The starting design was an antibody Fv that sat against a largely loop-built surface of a toxin from Alphaproteobacteria. Nothing here was made or assayed: the structures and the effects on binding are all predictions.

Target: MTIRLSGQAKSDLEEIRTYTVETWGRDQWLVYYRQLVTAFERITGDPDAGRDRSLFVPGMRSVNCQRHVIFYKRLDAADGAAVILRIVHQRRNMPALVYYEDLDGG

Starting design: VH: QVQLVQSGAEVKKPGASVKVSCKASGYNFLESSYEWVRQAPRQGLEWMGEIAPLRGKTRLNQKFKDRVTMTRDTSTSTVYMELSSLRSEDTAVYYCARTALTNFDTYWGQGTLVTVSS VL: DIVMTQTPLSLSVTPGQPASISCRSSQSLVDSFGVTDLYWYLHKPGQPPQLLIYEGSNRASGVPDRFSGSGSGTDFTLKISRVEAEDVGVYYCMQDAQYPNTFGGGTKVEIK

Computed backbone of the complex, before any changes:
């Protein structure tokens, strides 16, 4: 099973890295990054465990990791394959989710 | 400031329908989900279902099956719950509640009393 | 449906004393990420319900730190370290692990 990050999720991750390093230092970022990777690995191992968000985007689920919410979607074609859509701080609104409703080609 | 304002109390006869509205303000309407919960006299809370206004998709408690419909109007930031074929046991206070997609800050409407009597 | 069983049905507490409410689910509410899909609500007279605790142990915004949630698997507890007059009402646990969401039967808390 594979996991992929969307372009927006990659940008989210870089934003988290920059903020965390500037605020708490590199060692804290490395700890936090390992927790995110662990969550990604759990998603590939059990993609159905997350909170059902399909009312917003077909097939979308979310899991919490520390102070962030990881939004992801199962790919229809592959068992357990998933794409990470966004990694959003739990206190932010997320208007960009609208873009992901077109991932299935309508 | 987030507010949910529900429509007023209603008195209905058995067999009729009721449509309760819940108008949201002070938060992103499309990036929240809205739940409906009711409480009959001297009873506990009962979850009826959920609507996400972005696509208008719903998830309904099977107990209500074809009797409940949940809709929204994005131009007025309003969600609706309609319960048909009313029975006396549907007498209850009906609440809407809003939860943001990224956290659990939950906001409740004031409640709407629906009385079903002959 | 997941059955949620609360005890006690009612609780009469001297102001300033602790209170403890138990909730049991018919199946585990903990997912493979270790997240607990258990919630505590307070329904005060004349007000809508308010969320106190989410995901088993996290206090909702604005909830005093005298409220704490704990538990594992199927057994959960809400504790109030010092009950105040404003804490009167009916407390409900709720699960969001499986649709339909279900509530416990409620625990009425009163002041002696």
């Amino acid at each position: 099973m594979t996991i992929r990050l969307s372009g927006q999720a990659k940008s989210d991750l870089e934003e988290i890295r920059t903020y965390t390093v500037e605020t708490w230092g590199r060692d804290q970022w490395l700890v936090y990054y390992r927790q995110l990777v662990t969550a990604f690995e759990r998603i590939t191992g059990d993609p159905d465990a997350g909170r059902d968000r399909s009312l917003f985007v077909p097939g979308m689920r979310s899991v919490n990791c520390q102070r962030h919410v990881i939004f992801y979607k199962r790919l229809d074609a592959a068992d357990g394959a998933a794409v990470i859509l966004r990694i959003v701080h739990q206190r932010r609104n997320m208007p960009a989710l609208v873009y992901y409703e077109d991932l299935d080609g309508g | 400031q987030v507010q949910l304002v529900q429509s007023g109390a209603e008195v209905k006869k058995p067999g009729a329908s009721v449509k309760v509205s819940c108008k949201a303000s002070g938060y992103n309407f499309l990036e929240s989900s809205y739940e409906w919960v009711r409480q009959a006299p001297r009873q506990g809370l009962e979850w009826m279902g959920e609507i996400a206004p972005l696509r208008g998709k719903t998830r309904l408690n099977q107990k209500f099956k074809d009797r409940v419909t949940m809709t929204r109007d994005t131009s007025t930031s309003t969600v609706y719950m309609e319960l048909s074929s009313l029975r006396s046991e549907d007498t209850a206070v009906y609440y809407c509640a809003r939860t943001a997609l990224t956290n659990f800050d939950t906001y409740w409407g004031q409640g709407t009393l629906v009385t079903v009597s002959s | 449906d997941i059955v949620m069983t609360q005890t006690p049905l009612s609780l009469s507490v001297t102001p300033g004393q602790p209170a403890s409410i138990s909730c049991r689910s018919s199946q585990s509410l903990v997912d493979s990420f270790g997240v607990t899909d258990l919630y505590w609500y307070l329904h005060k007279p004349g007000q809508p319900p308010q969320l106190l605790i989410y995901e088993g142990s996290n206090r909702a915004s604005g909830v005093p730190d005298r409220f704490s949630g704990s538990g594992s698997g199927t057994d959960f507890t809400l504790k109030i370290s010092r009950v105040e007059a404003e804490d009167v009402g009916v407390y409900y646990c709720m699960q969001d692990a499986q649709y339909p969401n279900t509530f416990g039967g409620g625990t009425k808390v009163e002041i002696k």

Numbering is sequential along each chain. Binder residues are marked HC (heavy chain) or LC (light chain); unmarked residues belong to the target.

CDR-H2 covered the target's L55 and F56, while CDR-H1 lay against N93 to P95. From CDR-H3, HC T102 reached a mostly nonpolar patch around F71, V88 and M94. LC F33 rested on R42, I43, A49 and V63, and LC D37, LC Y39 and LC D96 gathered around the positive charge of R51.

## Design 1: HC 52

HC A52→F ranked lower than the starting design, the first incumbent. The alanine had fitted against L55 and F56, whereas the variant could not be placed reliably. There was probably too little room for a ring.

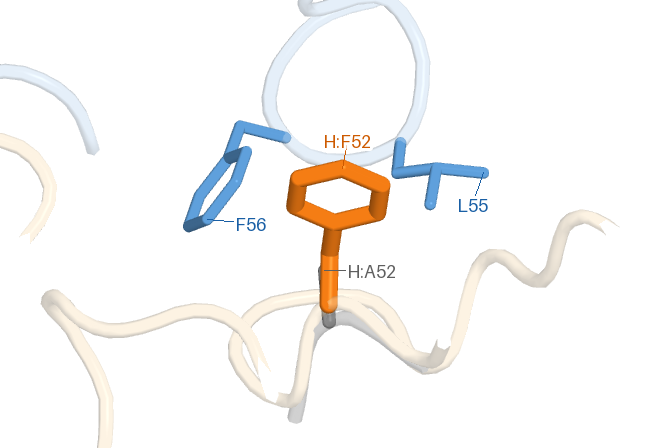
HC A52→F is overlaid on the earlier pose near L55 and F56, with the old side chain gray, the new one orange and target residues blue. Throughout, dashed lines are the polar contacts of just the one model drawn; the discussion ignores those that don't recur across predictions.

## Design 2: HC 30, LC 32 and 39

HC L30→D + LC S32→D + LC Y39→T was predicted to weaken binding. The leucine had only grazed F56, but the serine had hydrogen-bonded to D46 and the tyrosine to R51. No dependable pose emerged, so repulsion between LC D32 and D46, and threonine's shorter reach, remained only plausible causes.

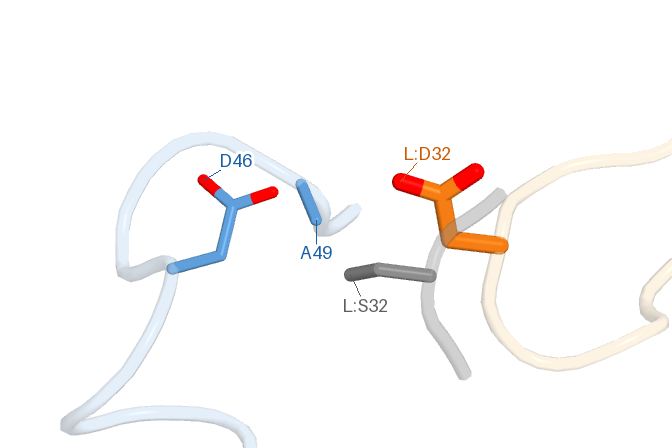
LC S32→D is shown with target D46 and A49.

## Design 3: HC 27, 30 and 101

HC Y27→N + HC L30→F + HC L101→Q ranked about level with the incumbent and was not kept. The tyrosine's hydrogen bond to N93 disappeared, and HC 30 still only brushed F56. HC Q101 retained the leucine's contacts with R53 and F56, exchanged L97 for M94 and added a hydrogen bond to R53. Gains and losses may have cancelled.

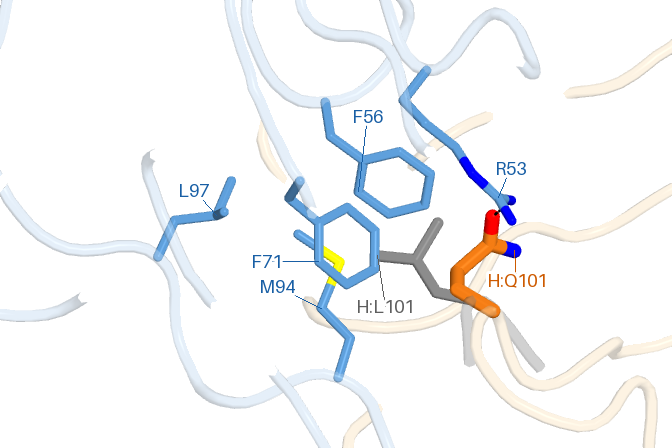
HC L101→Q appears among target R53, F56, F71, M94 and L97.

## Design 4: LC 33

LC F33→L ranked higher and became the incumbent. Leucine kept the packing against R42, A49 and V63, though in this model it lacked the I43 contact and the backbone hydrogen bond to R42. The contacts did not explain the gain; perhaps the smaller side chain fitted more easily.

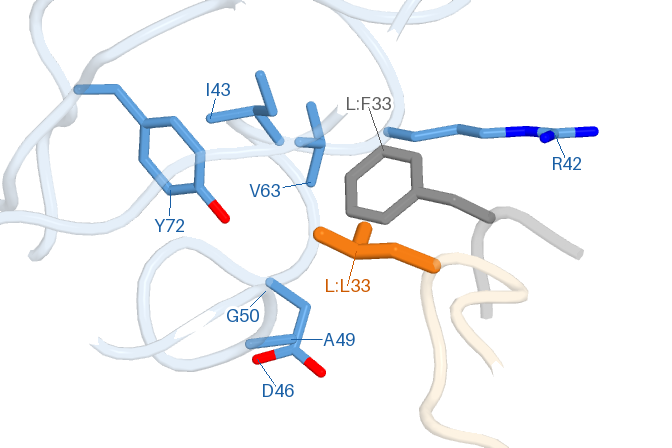
LC F33→L is drawn with target residues including R42, I43, A49 and V63.

## Design 5: HC 57 and 58, LC 32

With HC K57→V + HC T58→I + LC S32→K, the modelled interaction got much weaker. HC K57 had lain against L55, which HC T58 scarcely reached, and LC S32 had bonded to D46. Lysine might seem a good partner for that aspartate, but may have been too long. The pose was uncertain, and no single substitution could be blamed.

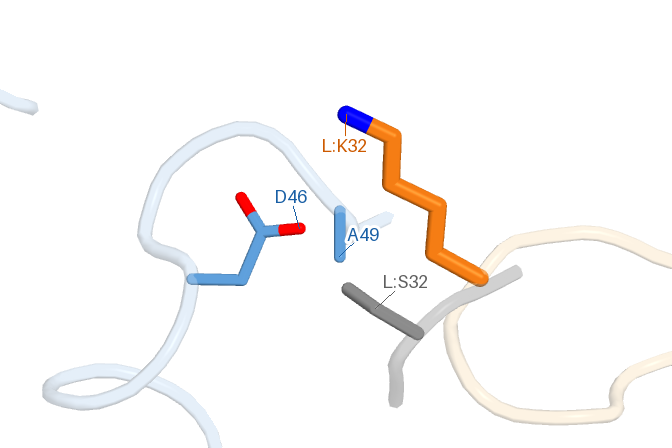
LC S32→K appears beside target D46 and A49.

## Design 6: HC 31, LC 32 and 35

HC E31→R + LC S32→I + LC V35→L was computed to be strongly unfavorable. The glutamate had packed against N93 and M94 and bonded to the M94 backbone, while the valine had skimmed V63. The variant had no trustworthy pose. Reversing the charge at HC 31 or removing the serine hydroxyl that met D46 could each have contributed.

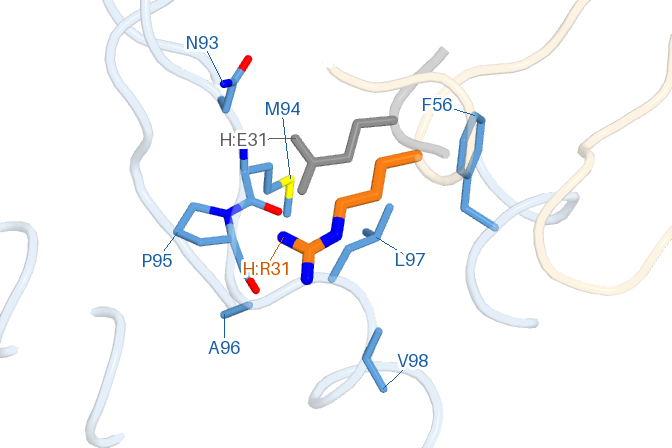
HC E31→R is overlaid on the earlier pose, near target F56 and N93 to V98.

## Design 7: HC 57

HC K57→L was predicted to strengthen binding and joined LC L33 in the incumbent. Both side chains packed against L55, but leucine presumably matched that nonpolar neighbor better, having no charge to keep solvated. Hydrogen bonds also appeared elsewhere, from HC E31 to the A96 backbone, HC R55 to the F56 backbone, and the LC S32 backbone to R42.

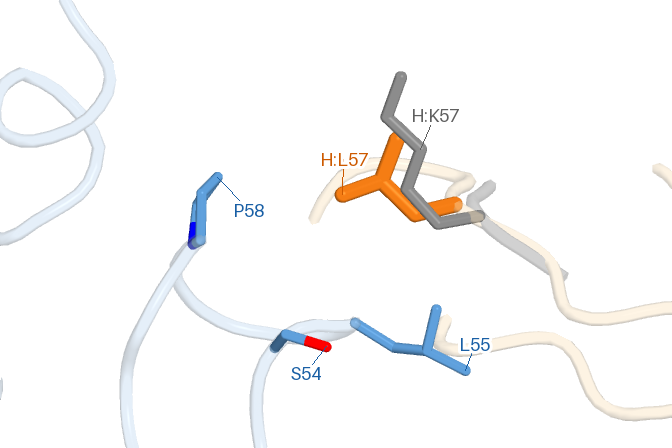
HC K57→L is shown with target S54, L55 and P58.

## Design 8: HC 31 and 102, LC 37

HC E31→M + HC T102→L + LC D37→Y ranked higher, and all three substitutions were carried forward. In the preceding incumbent, HC T102 had touched F71 and Q90 and bonded to the Q90 backbone. Leucine gave up that bond but spread across V69, F71, V88, Q90, R92 and M94. HC M31 made a similar trade, losing the glutamate's bonds to the A96 and L97 backbone while resting on M94, P95 and L97.

LC D37 had by then no stable contact, whereas tyrosine lay along R51 and bonded to the backbone of G50 and R51. LC Y39 and LC D96 also regained their links to R51. Better burial of nonpolar surface and fuller enclosure of the arginine were both likely contributors, though their shares could not be separated.

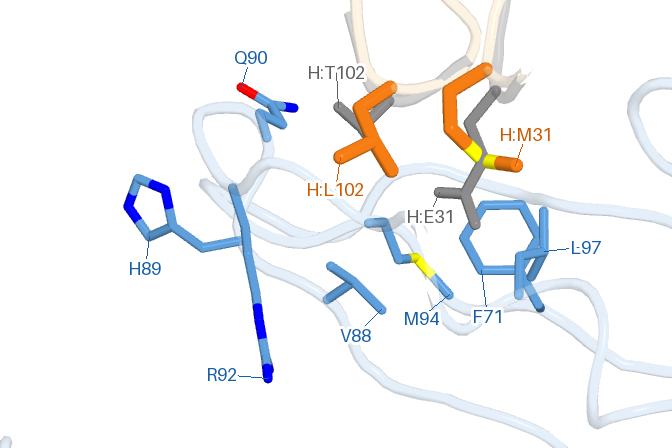
HC T102→L + HC E31→M is drawn with target residues including F71, V88, Q90, M94 and L97.

## Design 9: HC 59

HC R59→P was computed to be unfavorable. Arginine had formed a salt bridge with D52, hydrogen-bonded to S54 and packed against L55; proline kept only the packing. HC S33 and HC A52 also lost touch with F56, suggesting that proline disturbed its surroundings as well as removing polar contacts.

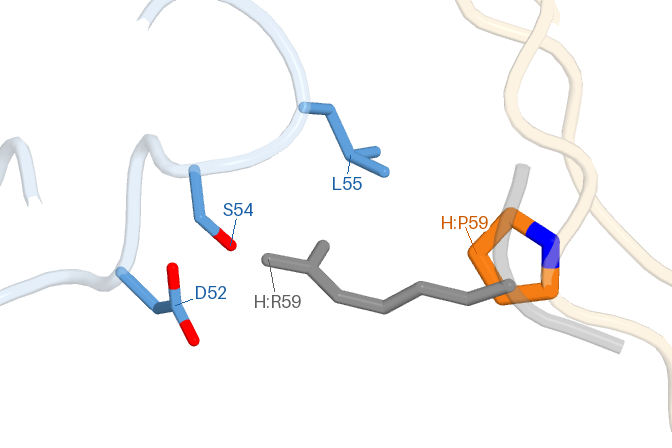
HC R59→P appears beside target D52, S54 and L55.

## Design 10: HC 102, LC 31 and 37

HC L102→T + LC D31→N + LC Y37→N weakened the modelled interaction. Threonine bonded to the backbone of Q90 and R92 but no longer packed against V69 or R92. LC 31 shifted its hydrogen bond from the G50 backbone to that of A49, and LC N37 hardly reached R51. The result was consistent with a need for larger side chains at HC 102 and LC 37, without isolating either.

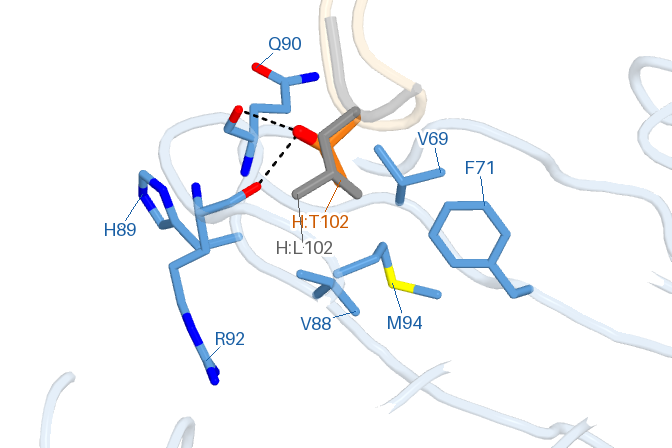
HC L102→T is shown among target residues including V69, F71, V88, Q90, R92 and M94.

## Design 11: HC 32 and 58, LC 37

HC S32→R + HC T58→E + LC Y37→M ranked far lower. The serine and threonine had only brushed F56 and L55, respectively, and the variant could not be positioned with confidence. Placing charges beside those nonpolar residues may have been costly, as may losing the tyrosine's hydrogen bonds.

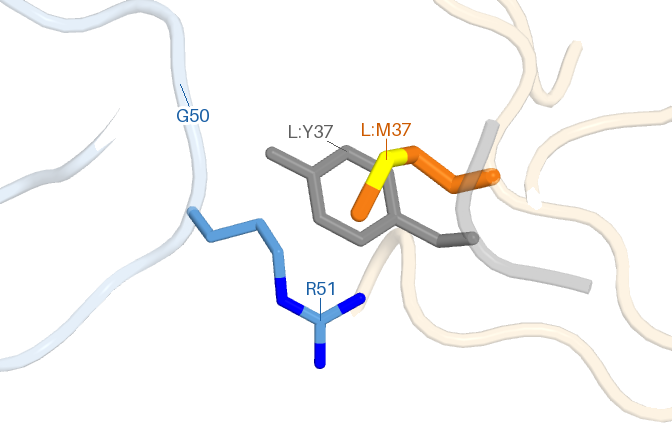
LC Y37→M is drawn with target G50 and R51.

## Design 12: LC 35

LC V35→Y was predicted to weaken binding. Valine had made only glancing contact with G50, R51 and V63, while tyrosine packed against V63 and bonded to the N64 backbone. However, LC L33 lost V63, LC S32 lost its bond to R42, and LC Y37 lost its bond to the R51 backbone. The ring apparently gained contacts at its neighbors' expense.

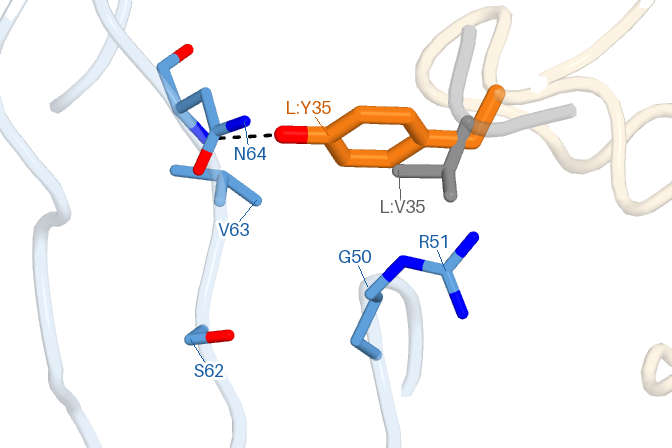
LC V35→Y appears with target G50, R51, S62, V63 and N64.

## Design 13: HC 59, LC 35 and 36

HC R59→H + LC V35→W + LC T36→Y was computed to be highly unfavorable. Histidine stayed against L55 but lost the arginine's links to D52 and S54. Tryptophan settled on V63 and N64, and again LC L33 lost V63 and LC S32 lost R42. LC Y36 found no lasting partner where threonine had grazed R51. The liabilities of designs 9 and 12 seemed to have combined.

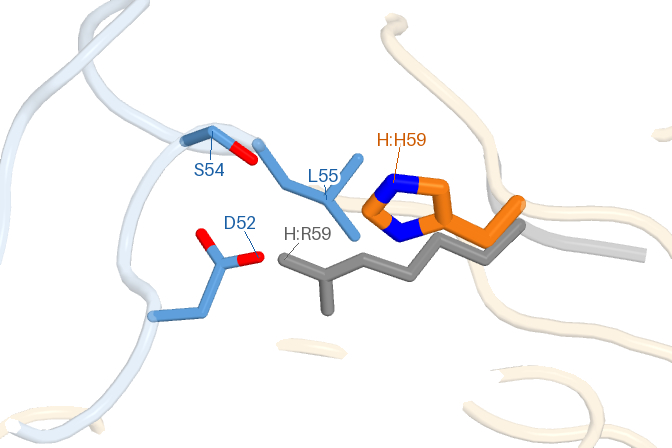
HC R59→H is shown beside target D52, S54 and L55.

## Design 14: LC 34

LC G34→L left predicted binding essentially unchanged, and the incumbent stayed. Like glycine, leucine only skimmed R42, so the added side chain probably buried little target surface.

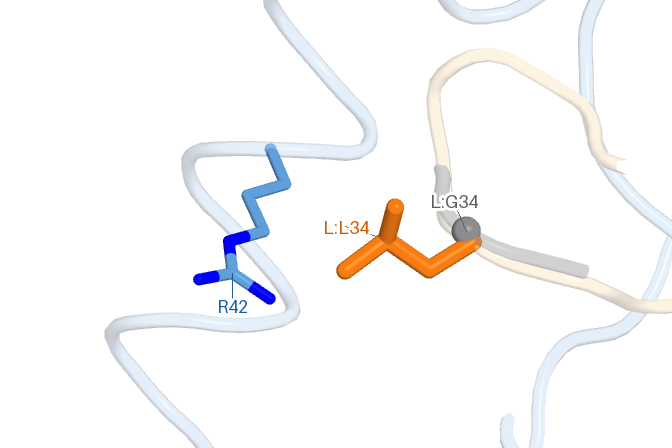
LC G34→L is drawn next to target R42.

## Design 15: LC 33

LC L33→I was computed to be roughly neutral and was not adopted. In the incumbent's model, leucine had the I43 contact and the backbone hydrogen bond to R42. Isoleucine kept that bond and the packing with R42, A49 and V63, but touched G50 instead of I43, while LC S32 lost its bond to R42. The patch appeared to accept either isomer.

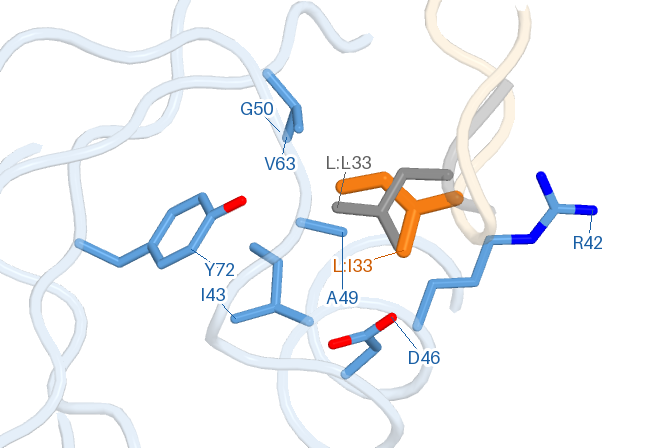
LC L33→I appears among target residues including R42, I43, A49, G50 and V63.

## Design 16: LC 99

LC Y99→R made little difference to the modelled interaction, so tyrosine remained. It had lain at the fringe of D52, and arginine formed no persistent contact. An opposite charge nearby was evidently not enough to produce a salt bridge.

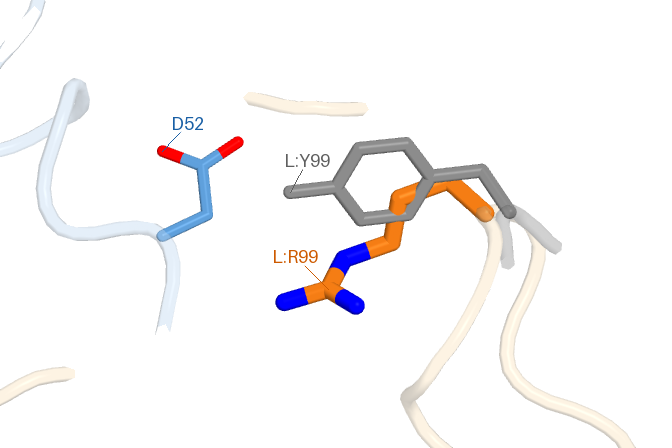
LC Y99→R is shown with target D52.

## Design 17: HC 58

HC T58→F ranked about the same as the incumbent and did not replace it. Both residues made only marginal contact with L55, suggesting that this side chain pointed largely away from the interface.

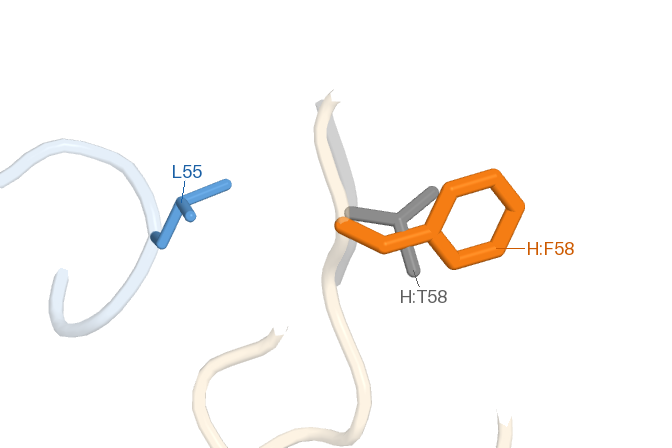
HC T58→F is drawn beside target L55.

## What the target wanted

Design 8 was the best overall and ranked far higher than the start. It carried HC E31→M + HC K57→L + HC T102→L + LC F33→L + LC D37→Y, and its interface was modelled with confidence.

Final design: VH: QVQLVQSGAEVKKPGASVKVSCKASGYNFLMSSYEWVRQAPRQGLEWMGEIAPLRGLTRLNQKFKDRVTMTRDTSTSTVYMELSSLRSEDTAVYYCARTALLNFDTYWGQGTLVTVSS VL: DIVMTQTPLSLSVTPGQPASISCRSSQSLVDSLGVTYLYWYLHKPGQPPQLLIYEGSNRASGVPDRFSGSGSGTDFTLKISRVEAEDVGVYYCMQDAQYPNTFGGGTKVEIK

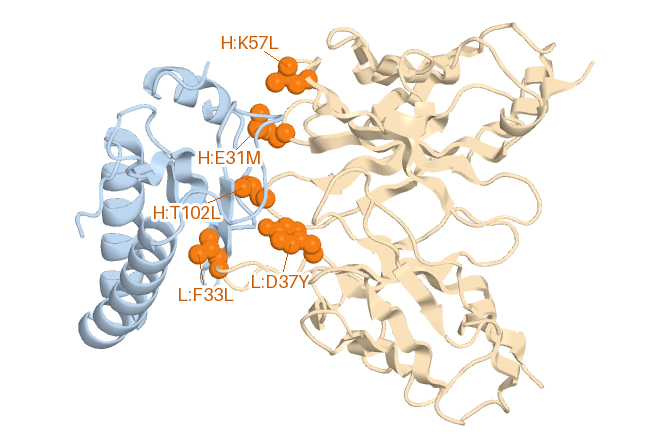
The whole final complex is shown with the target pale blue, the binder pale orange and the side chains that differ from the start as orange spheres.

The predictions favored nonpolar side chains of moderate size on the target's hydrophobic patches: leucine at HC 57 against L55, and leucine or isoleucine at LC 33 against A49 and V63. As a group, they also favored leucine at HC 102 over F71 and V88, methionine at HC 31 along M94 to L97, and tyrosine at LC 37 beside R51.

Polar anchors completed the preferred interface. These were arginine at HC 59 for D52 and S54, serine at LC 32 for D46, and LC Y39 with the acidic LC E55 and LC D96 around R51.

The predictions argued against bulky rings at HC 52 and LC 35, and against giving up HC R59. Every design that replaced LC S32 also ranked lower, although always alongside other substitutions. Larger or newly charged side chains at the fringe positions LC 34, LC 99 and HC 58 brought no predicted benefit.